Residue swaps in a nanobody against a DUF6894 protein

The target is a DUF6894 domain-containing protein from Lichenibacterium, possibly a single domain of it: MPRYYFDIYDNENLFQDDYGIELESLYAARDQAIALLPDVARDVLPDGDHHTFKAVVKCRERRVRYVVSLTLDGAWVEPPTYAEGEPAPP

The binder is a nanobody that starts as: QVQLVESGGGLVQAGGSLRLSCAASGISLGFARTAWYRQDPGKQRALVARIRFFNRTDYDDSVKGRFTISRDNAKNTVHLQMNSLKPEDTAVYYCNAREPYHGEDYWGQGTQVTVSS

Folding the sequences together gives this model.
């Protein structure tokens, strides 16, 4: 079976896949990359309001074949008050 | 086919050390959630240590400072360094890995650790 490598980013943090895994097709590798991102997010979050998790699929020759991202962008609609745990404004 | 094979168990005196190893095939431990569990007779398996993405680690409170989980991505192995062993550490230890693509948990056959007083 073809071998694929999955480099994973959390913003600028890189995990480079040196082992890889044999999968039946490039489409299976795409599905694996998509499936990895929720697991990465579960391991990292909560950790602030902004993350771009990215998976990069490389073939045996280490050429990029597929890229997928999962982005977290959180924002307060109304800033929390002192009674809700935020320090009082000056 | 996914296989996990534990080794490194055995009999050791209290205060001693053991290093457990888990070798994997059919799954990349680099992006699998990999953990060591222990099982006492008649009980469910209990988490001892886990290594997650970006080498984040979790430990049961009873082993913090004594046990260290680590991963060798090139050899596709995970290790549990067990120091300052106590008789209550006696159990069967299992390697666990969770595959992200299908979400399945895989288990090794277990390795016996026996700590004598």
């Amino acid at each position: 079976m073809p071998r694929y490598y999955f480099d994973i980013y959390d913003n600028e943090n890189l995990f480079q896949d040196d082992y890889g895994i044999e999968l039946e097709s490039l489409y299976a590798a795409r599905d694996q990359a998509i499936a990895l991102l929720p697991d990465v997010a579960r391991d990292v979050l909560p950790d602030g309001d902004h993350h771009t998790f990215k998976a990069v699929v490389k073939c045996r020759e280490r050429r990029v074949r597929y890229v997928v991202s999962l982005t977290l962008d959180g924002a307060w609609v109304e800033p929390p008050t002192y009674a809700e745990g935020e320090p009082a404004p000056p | 086919q996914v296989q996990l094979v534990e080794s490194g168990g055995g009999l050791v005196q209290a205060g001693g050390s053991l290093r457990l190893s888990c070798a994997a095939s059919g799954i990349s431990l680099g992006f699998a959630r990999t953990a060591w569990y222990r099982q006492d007779p008649g009980k469910q398996r209990a988490l001892v240590a886990r290594i997650r993405f970006f080498n984040r680690t979790d430990y049961d409170d009873s082993v913090k400072g004594r046990f260290t989980i680590s991963r060798d991505n090139a050899k596709n192995t995970v290790h549990l360094q067990m120091n300052s062993l106590k008789p209550e550490d006696t159990a069967v230890y299992y390697c666990n890995a969770r595959e992200p693509y299908h979400g399945e948990d895989y288990w090794g056959q277990g390795t016996q650790v026996t700590v004598s007083s």

Numbering runs sequentially along each chain, with no antibody scheme. All structures and binding outcomes here are computational estimates, and none has been measured.

The site spans the target's strand residues F6, I8 and F15, a loop around D17, and a helical stretch from Q32 to V44, mixing hydrophobic and acidic side chains. At the outset, the binder's F31 in CDR1 lies against target F6, F15, D17 and L36. In CDR2, its F53 rests on the helix and F54 on the strands, while P100 and Y101 in CDR3 meet the helix's earlier turns. The starting design is the first running best.

Carrying I27V/G30K/Y101W, the binder is predicted to bind worse than the running best. Originally, its I27 grazes target Y19 and I21, G30 grazes target F15, and Y101 lies on target Q32 and A35. The mutant cannot be placed reliably, so there are no new contacts to interpret and no single swap to blame.

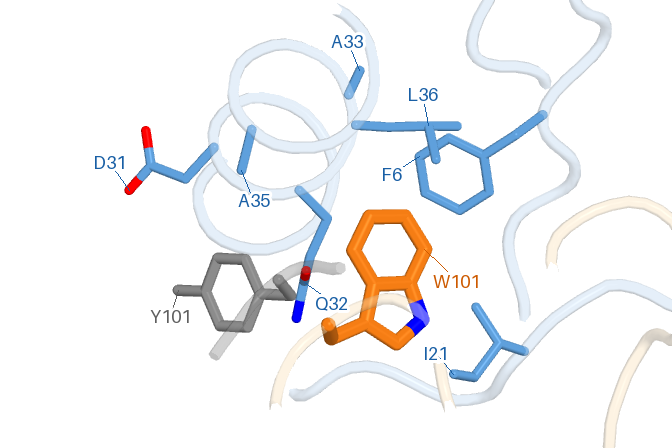
Y101W near target Q32, A35 and L36, with the old side chain gray, the new one orange and target residues blue. Here and below, any dashes link polar atoms that lie close in one sampled model; the text follows the consensus of the predictions, so the two can differ.

The R33K form of the binder is expected to grip the target about as tightly. Lysine keeps arginine's salt bridge to target D43 and avoids the like charge of target R42, but packs less, and CDR2 loses some contacts. Either positive side chain seems adequate at this CDR1 position, and R33 stays.

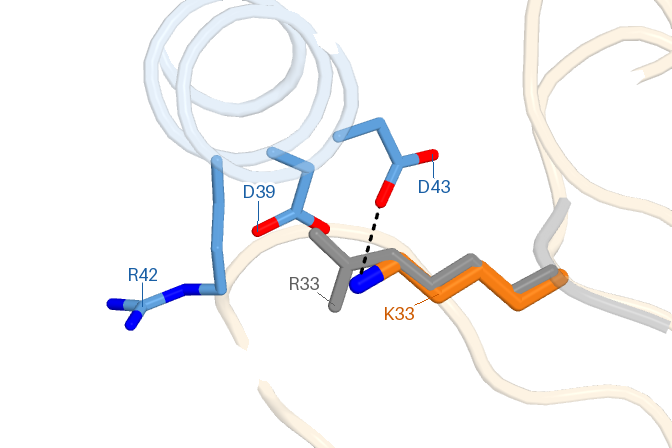
R33K beside target D39, R42 and D43.

Against the running best, G30A/R33K/P100V is modelled as roughly equivalent. The binder's new alanine rests on target F15, lysine again pairs with target D43, and valine covers target L36 and D39 as proline did. The chemistry changes little, and the swaps are not kept.

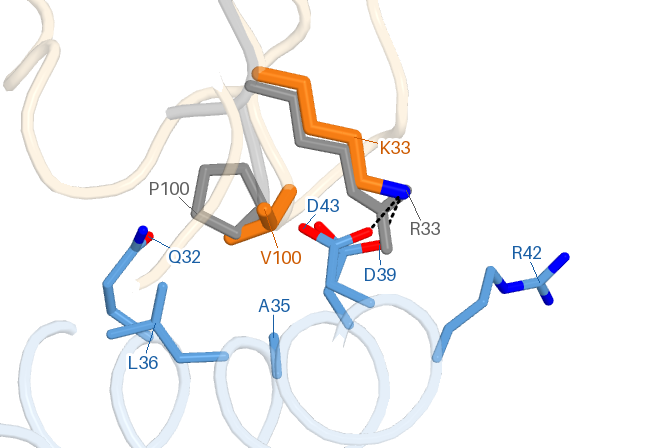
P100V and R33K with target L36, D39, R42 and D43.

With F54Q, predicted binding is worse than for the running best. The binder's F54 spreads across target I8, Y9, D10, N13, L14, F15 and V44, whereas the glutamine mutant has no trustworthy pose. A flexible, polar amide is probably a poor substitute for a broad nonpolar ring here.

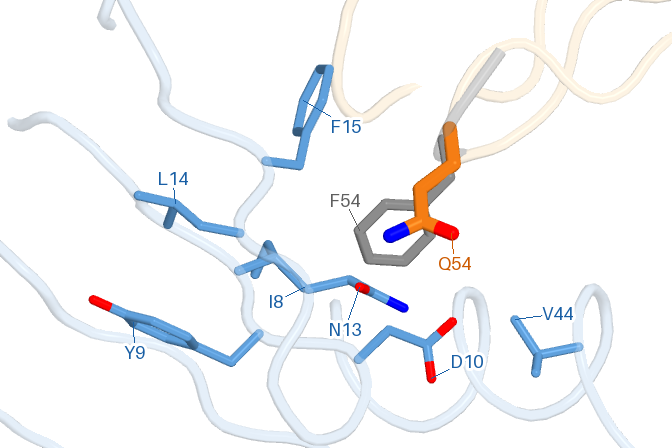
F54Q among target I8, D10, F15 and V44.

The R52K form is predicted to grip far more tightly, and becomes the running best. In CDR2, lysine still lies against target D43 but gives up arginine's hydrogen bond to that residue's backbone, while the binder's F54 gains target V40. The slimmer side chain may let the loop settle better, though the contacts hardly explain so large a gain.

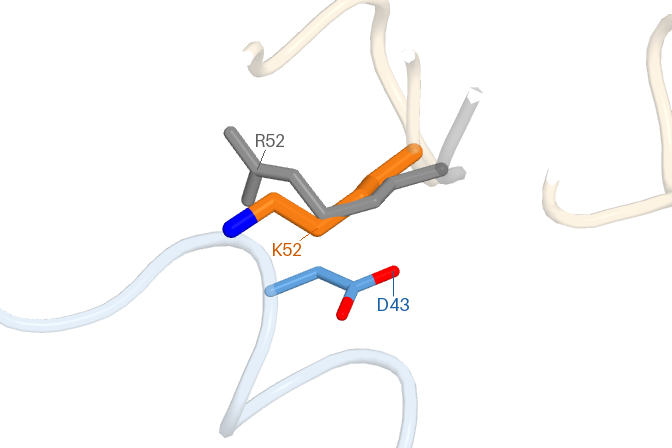
R52K next to target D43.

Compared with the running best, F31L is computed to be stronger, and it is carried forward. Leucine retains target F6, D17 and L36 and trades target I8 for F15, although the binder's F54 slips off target V40. A smaller, branched hydrophobe may fit more comfortably between strand and helix.

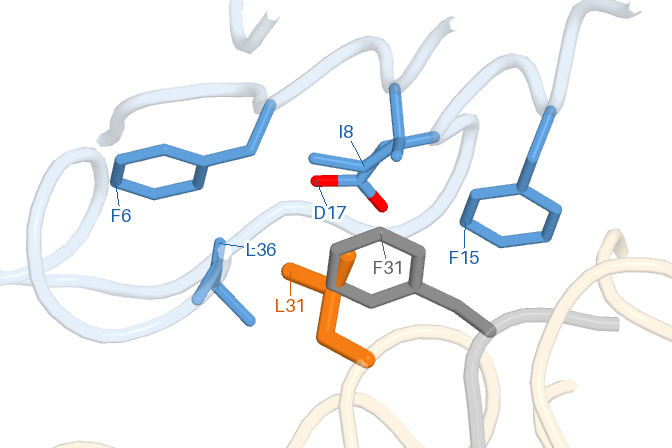
F31L with target F6, I8, F15, D17 and L36.

Carrying S28R/F54Y/Y101F, the binder is expected to bind worse. Its R28 extends the CDR1 contact from target I21 to Y19 and G20, and Y54 hydrogen bonds to the target backbone at I8, D10 and N13. However, F101 lacks the hydroxyl that bonded to target D31, and the binder's R56 loses a salt bridge to target D47. New hydrogen bonds do not guarantee a net gain.

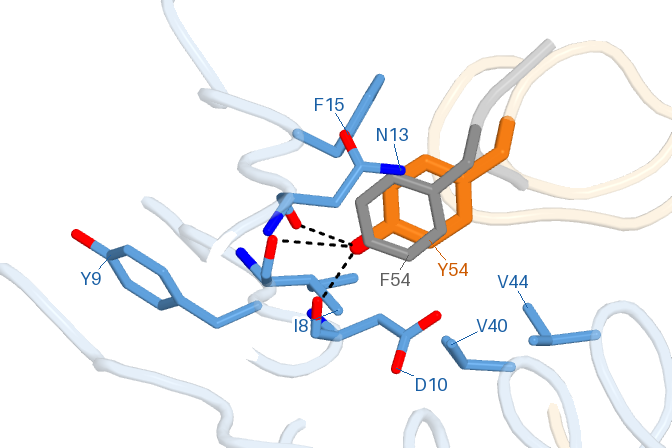
F54Y near target I8, D10 and N13.

The G30D/F54G/Y101Q form has a far weaker predicted grip. The binder's D30 brings negative charge close to target D17, G54 strips the ring from the strands, and Q101 loses the hydrogen bond to target D31. Its F53 shifts toward the vacated surface. Repulsion and lost packing are both plausible causes, but this mutant cannot separate them.

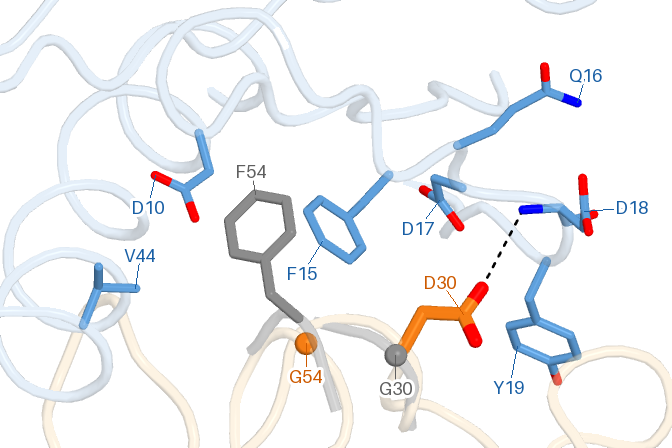
F54G and G30D with target D10, F15 and D17.

Against the running best, K52R/F54L/Y101R is modelled as far weaker. The binder's R52 and R101 form salt bridges with target D43 and D31, while L54 favors target F15, V40 and V44 over Y9, N13 and L14. Restoring R52 undoes an isolated large gain, so it is a likely contributor despite its attractive charge pairing.

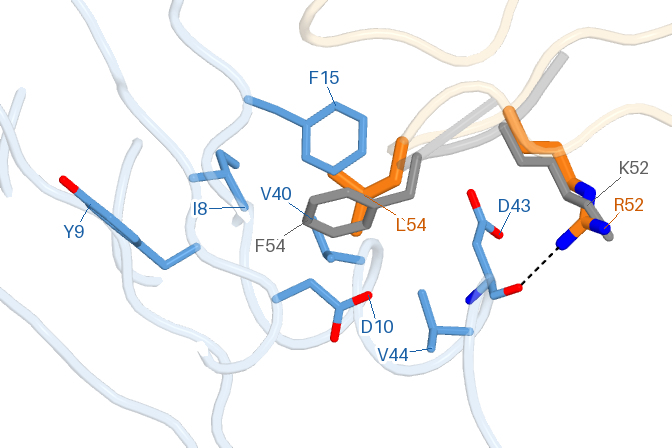
F54L and K52R with target F15, V40, D43 and V44.

With S28I/F53P/F54L, the binder is predicted to bind far worse. Its I28 adds packing on target F6, D17 and G20, but both CDR2 rings are gone. Proline only brushes target V40 and D43, and has no amide hydrogen to sustain F53's backbone bond to target D43. Leucine covers less of the strands, and these losses probably outweigh the extra CDR1 contact.

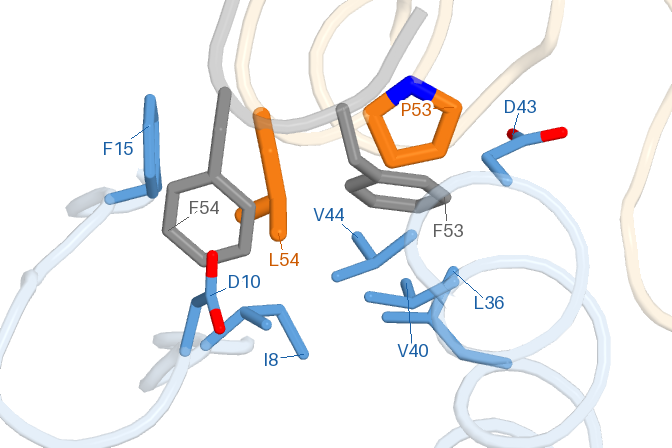
F54L and F53P near target D10, F15, V40 and D43.

The G26T/F53V/Y101F form is expected to grip far less tightly. The binder's residue 26 remains at the fringe, near target Y19. Its V53 keeps target V40 but loses D39 and D43, including the backbone bond, and F101 retains only target A35. Even with F54 present, the hold on the helix thins, which could explain the drop.

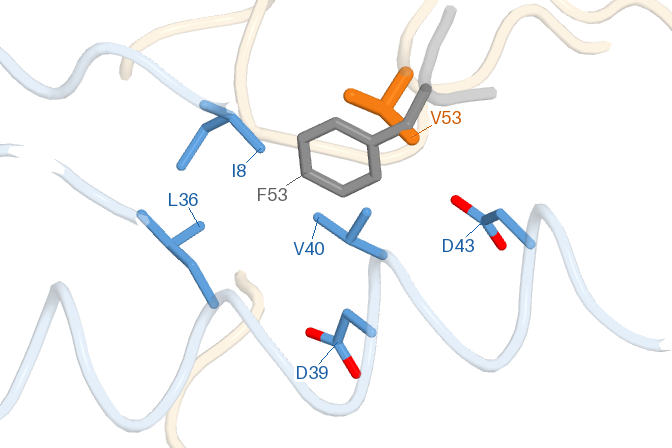
F53V facing target D39, V40 and D43.

Relative to the running best, G30M/L31N/P100W is computed to be about equivalent, and is not kept. The binder's N31 exchanges leucine's packing for a hydrogen bond to target D17, while M30 and W100 both rest on target F15. The pose shifts, so the added bulk may compensate for leucine in a different arrangement.

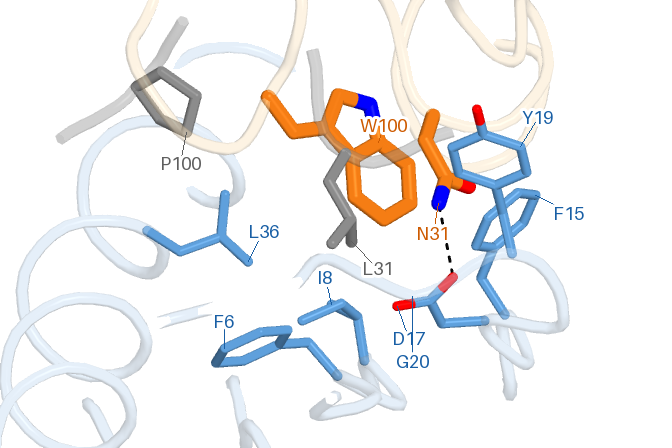
L31N and P100W with target F15, D17 and L36.

Carrying P100E/Y101W/H102L, the binder is predicted to bind better, and this mutant becomes the running best. Its E100 leaves target L36 to lie against R42, while W101 moves from target D31 and Q32 toward P38, keeping A35. Both bond to target D39 through their backbones. The binder's L102 reaches target A35, where histidine had no stable partner. The credit belongs to the set, especially as Y101W also appeared in an earlier, weaker mutant.

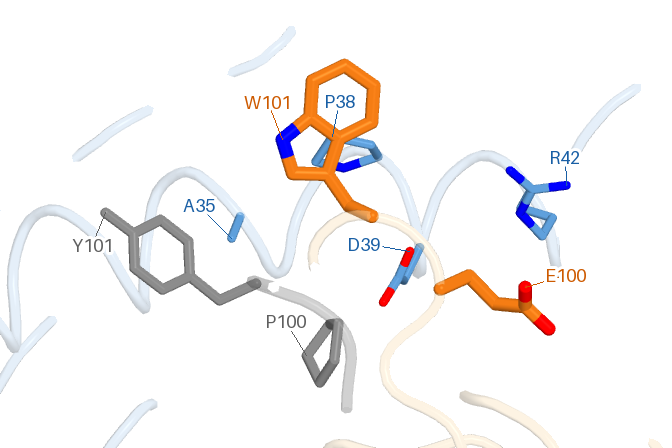
Y101W and P100E with target A35, P38, D39 and R42, the old binder overlaid on the new pose.

The S28T/E100N/L102H form has a far weaker modelled grip. The binder's T28 trades serine's hydrogen bond with target D17 for contacts with target Y19 and G20. Its N100 loses the bond to target D39 and the contact with R42, and H102 finds no lasting partner. Loosening CDR3 from the helix may matter, but CDR1 changes too.

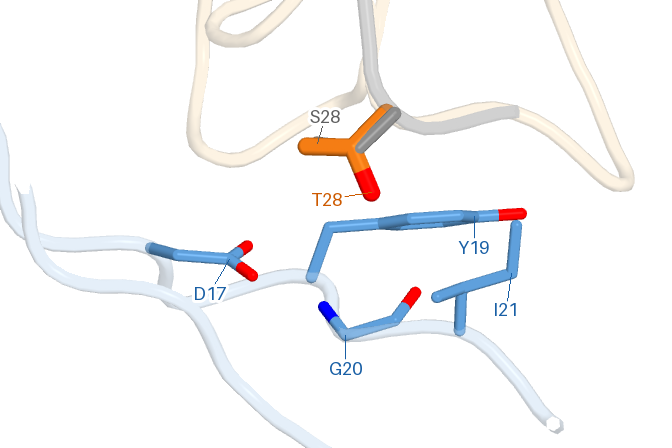
S28T with target D17, Y19, G20 and I21.

Against the running best, A32G/N55D/E99Y is predicted to be stronger, and all its swaps are carried forward. None of the new residues touches the target consistently, and the binder's E99 bond to target Q32 disappears. Elsewhere, its S28 gains target F15, R33 bonds to the backbone of target D39, and F53 reaches target I8, while L31 leaves target F6 and L36. The effect looks indirect, perhaps through loop shape.

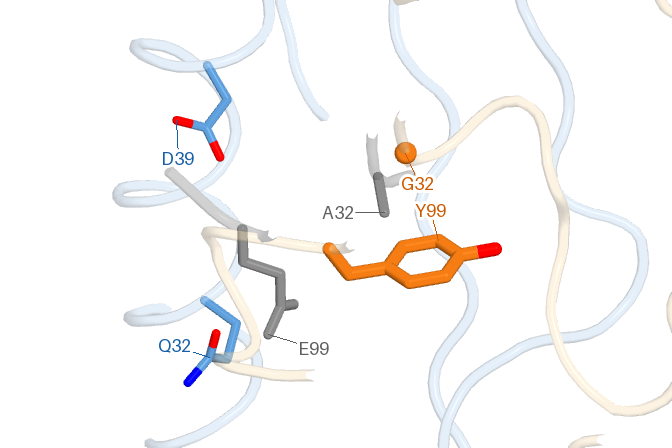
E99Y and A32G with target Q32 and D39.

With G30S/R33L/R56K, the binder is expected to bind worse. Its S30 rests on target F15, but uncharged L33 gives up arginine's bonds to target D39 and D43. Its K56 keeps target V44 yet loses the salt bridge to D47, perhaps for lack of reach, and S28 lets go of target D17. These lost polar links are a plausible joint cause.

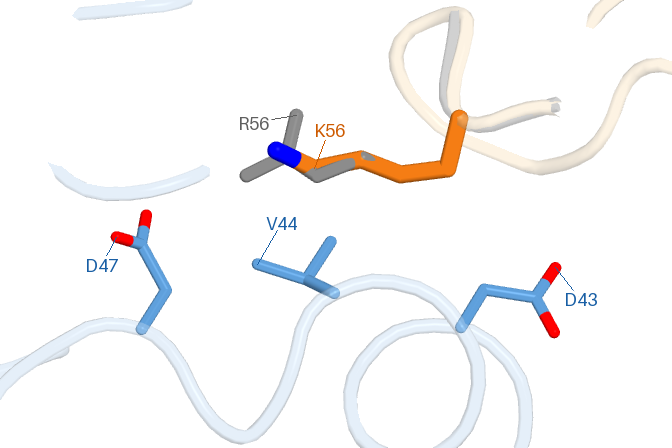
R56K near target D43, V44 and D47.

The L102D form is modelled to grip less tightly. In the running best, the binder's L102 now lies on target I21 and Q32, whereas aspartate holds neither. Neighboring W101 also loses target F6, A35 and its backbone bond to D39. This isolated swap suggests that leucine both supplies nonpolar contact and steadies the tryptophan.

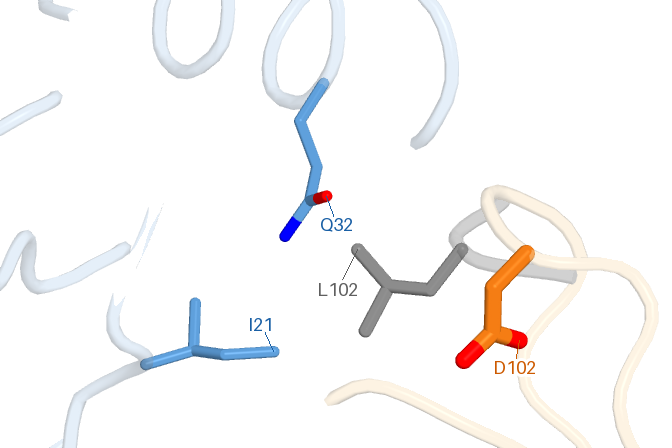
L102D beside target I21 and Q32.

Compared with the running best, F53Y is predicted to be about equivalent, so F53 stays. Tyrosine preserves the ring's packing and backbone bond and adds a hydrogen bond to target D39. The binder's R33 also pairs with target D39, but W101 loses its bond there, so the changes may cancel.

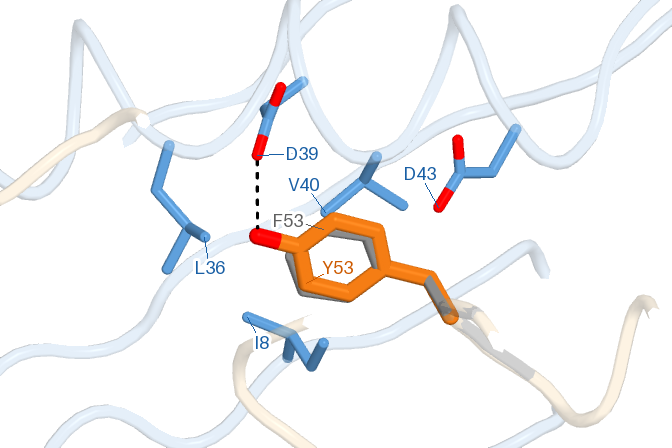
F53Y with target I8, L36, D39, V40 and D43.

The best design overall carries F31L/A32G/R52K/N55D/E99Y/P100E/Y101W/H102L. It has a confidently modelled interface and is predicted to bind far better than the start.

Its sequence is: QVQLVESGGGLVQAGGSLRLSCAASGISLGLGRTAWYRQDPGKQRALVARIKFFDRTDYDDSVKGRFTISRDNAKNTVHLQMNSLKPEDTAVYYCNARYEWLGEDYWGQGTQVTVSS

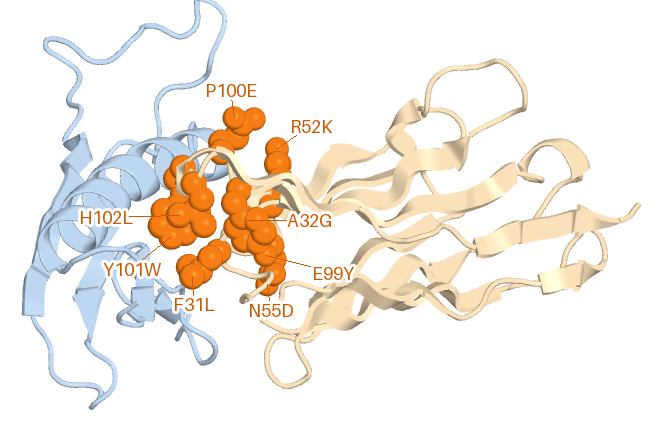
The whole final complex, with the target pale blue, the binder pale orange and side chains that differ from the start as orange spheres.

For this target, the predictions favor aromatic rings at binder positions 53 and 54, covering the surface around target I8, V40 and V44. Phenylalanine or tyrosine serves at 53. At 54, every mutant lacking phenylalanine fares worse, though only glutamine is tested alone. Leucine is preferred to phenylalanine at binder position 31, near target F15, and to aspartate at 102, where it accompanies W101 against target I21 and the helix.

Around the acidic target D43 and D47, the predictions favor specific positive side chains on the binder: arginine or lysine at 33, lysine over arginine at 52 and, less certainly, arginine at 56. They argue against shrinking the CDR2 rings or putting aspartate at 102. Mutants with several swaps also caution against an acid near target D17 and against losing the binder's S28 bond to it. An added hydrogen bond or salt bridge is not, by itself, a dependable sign of better predicted binding.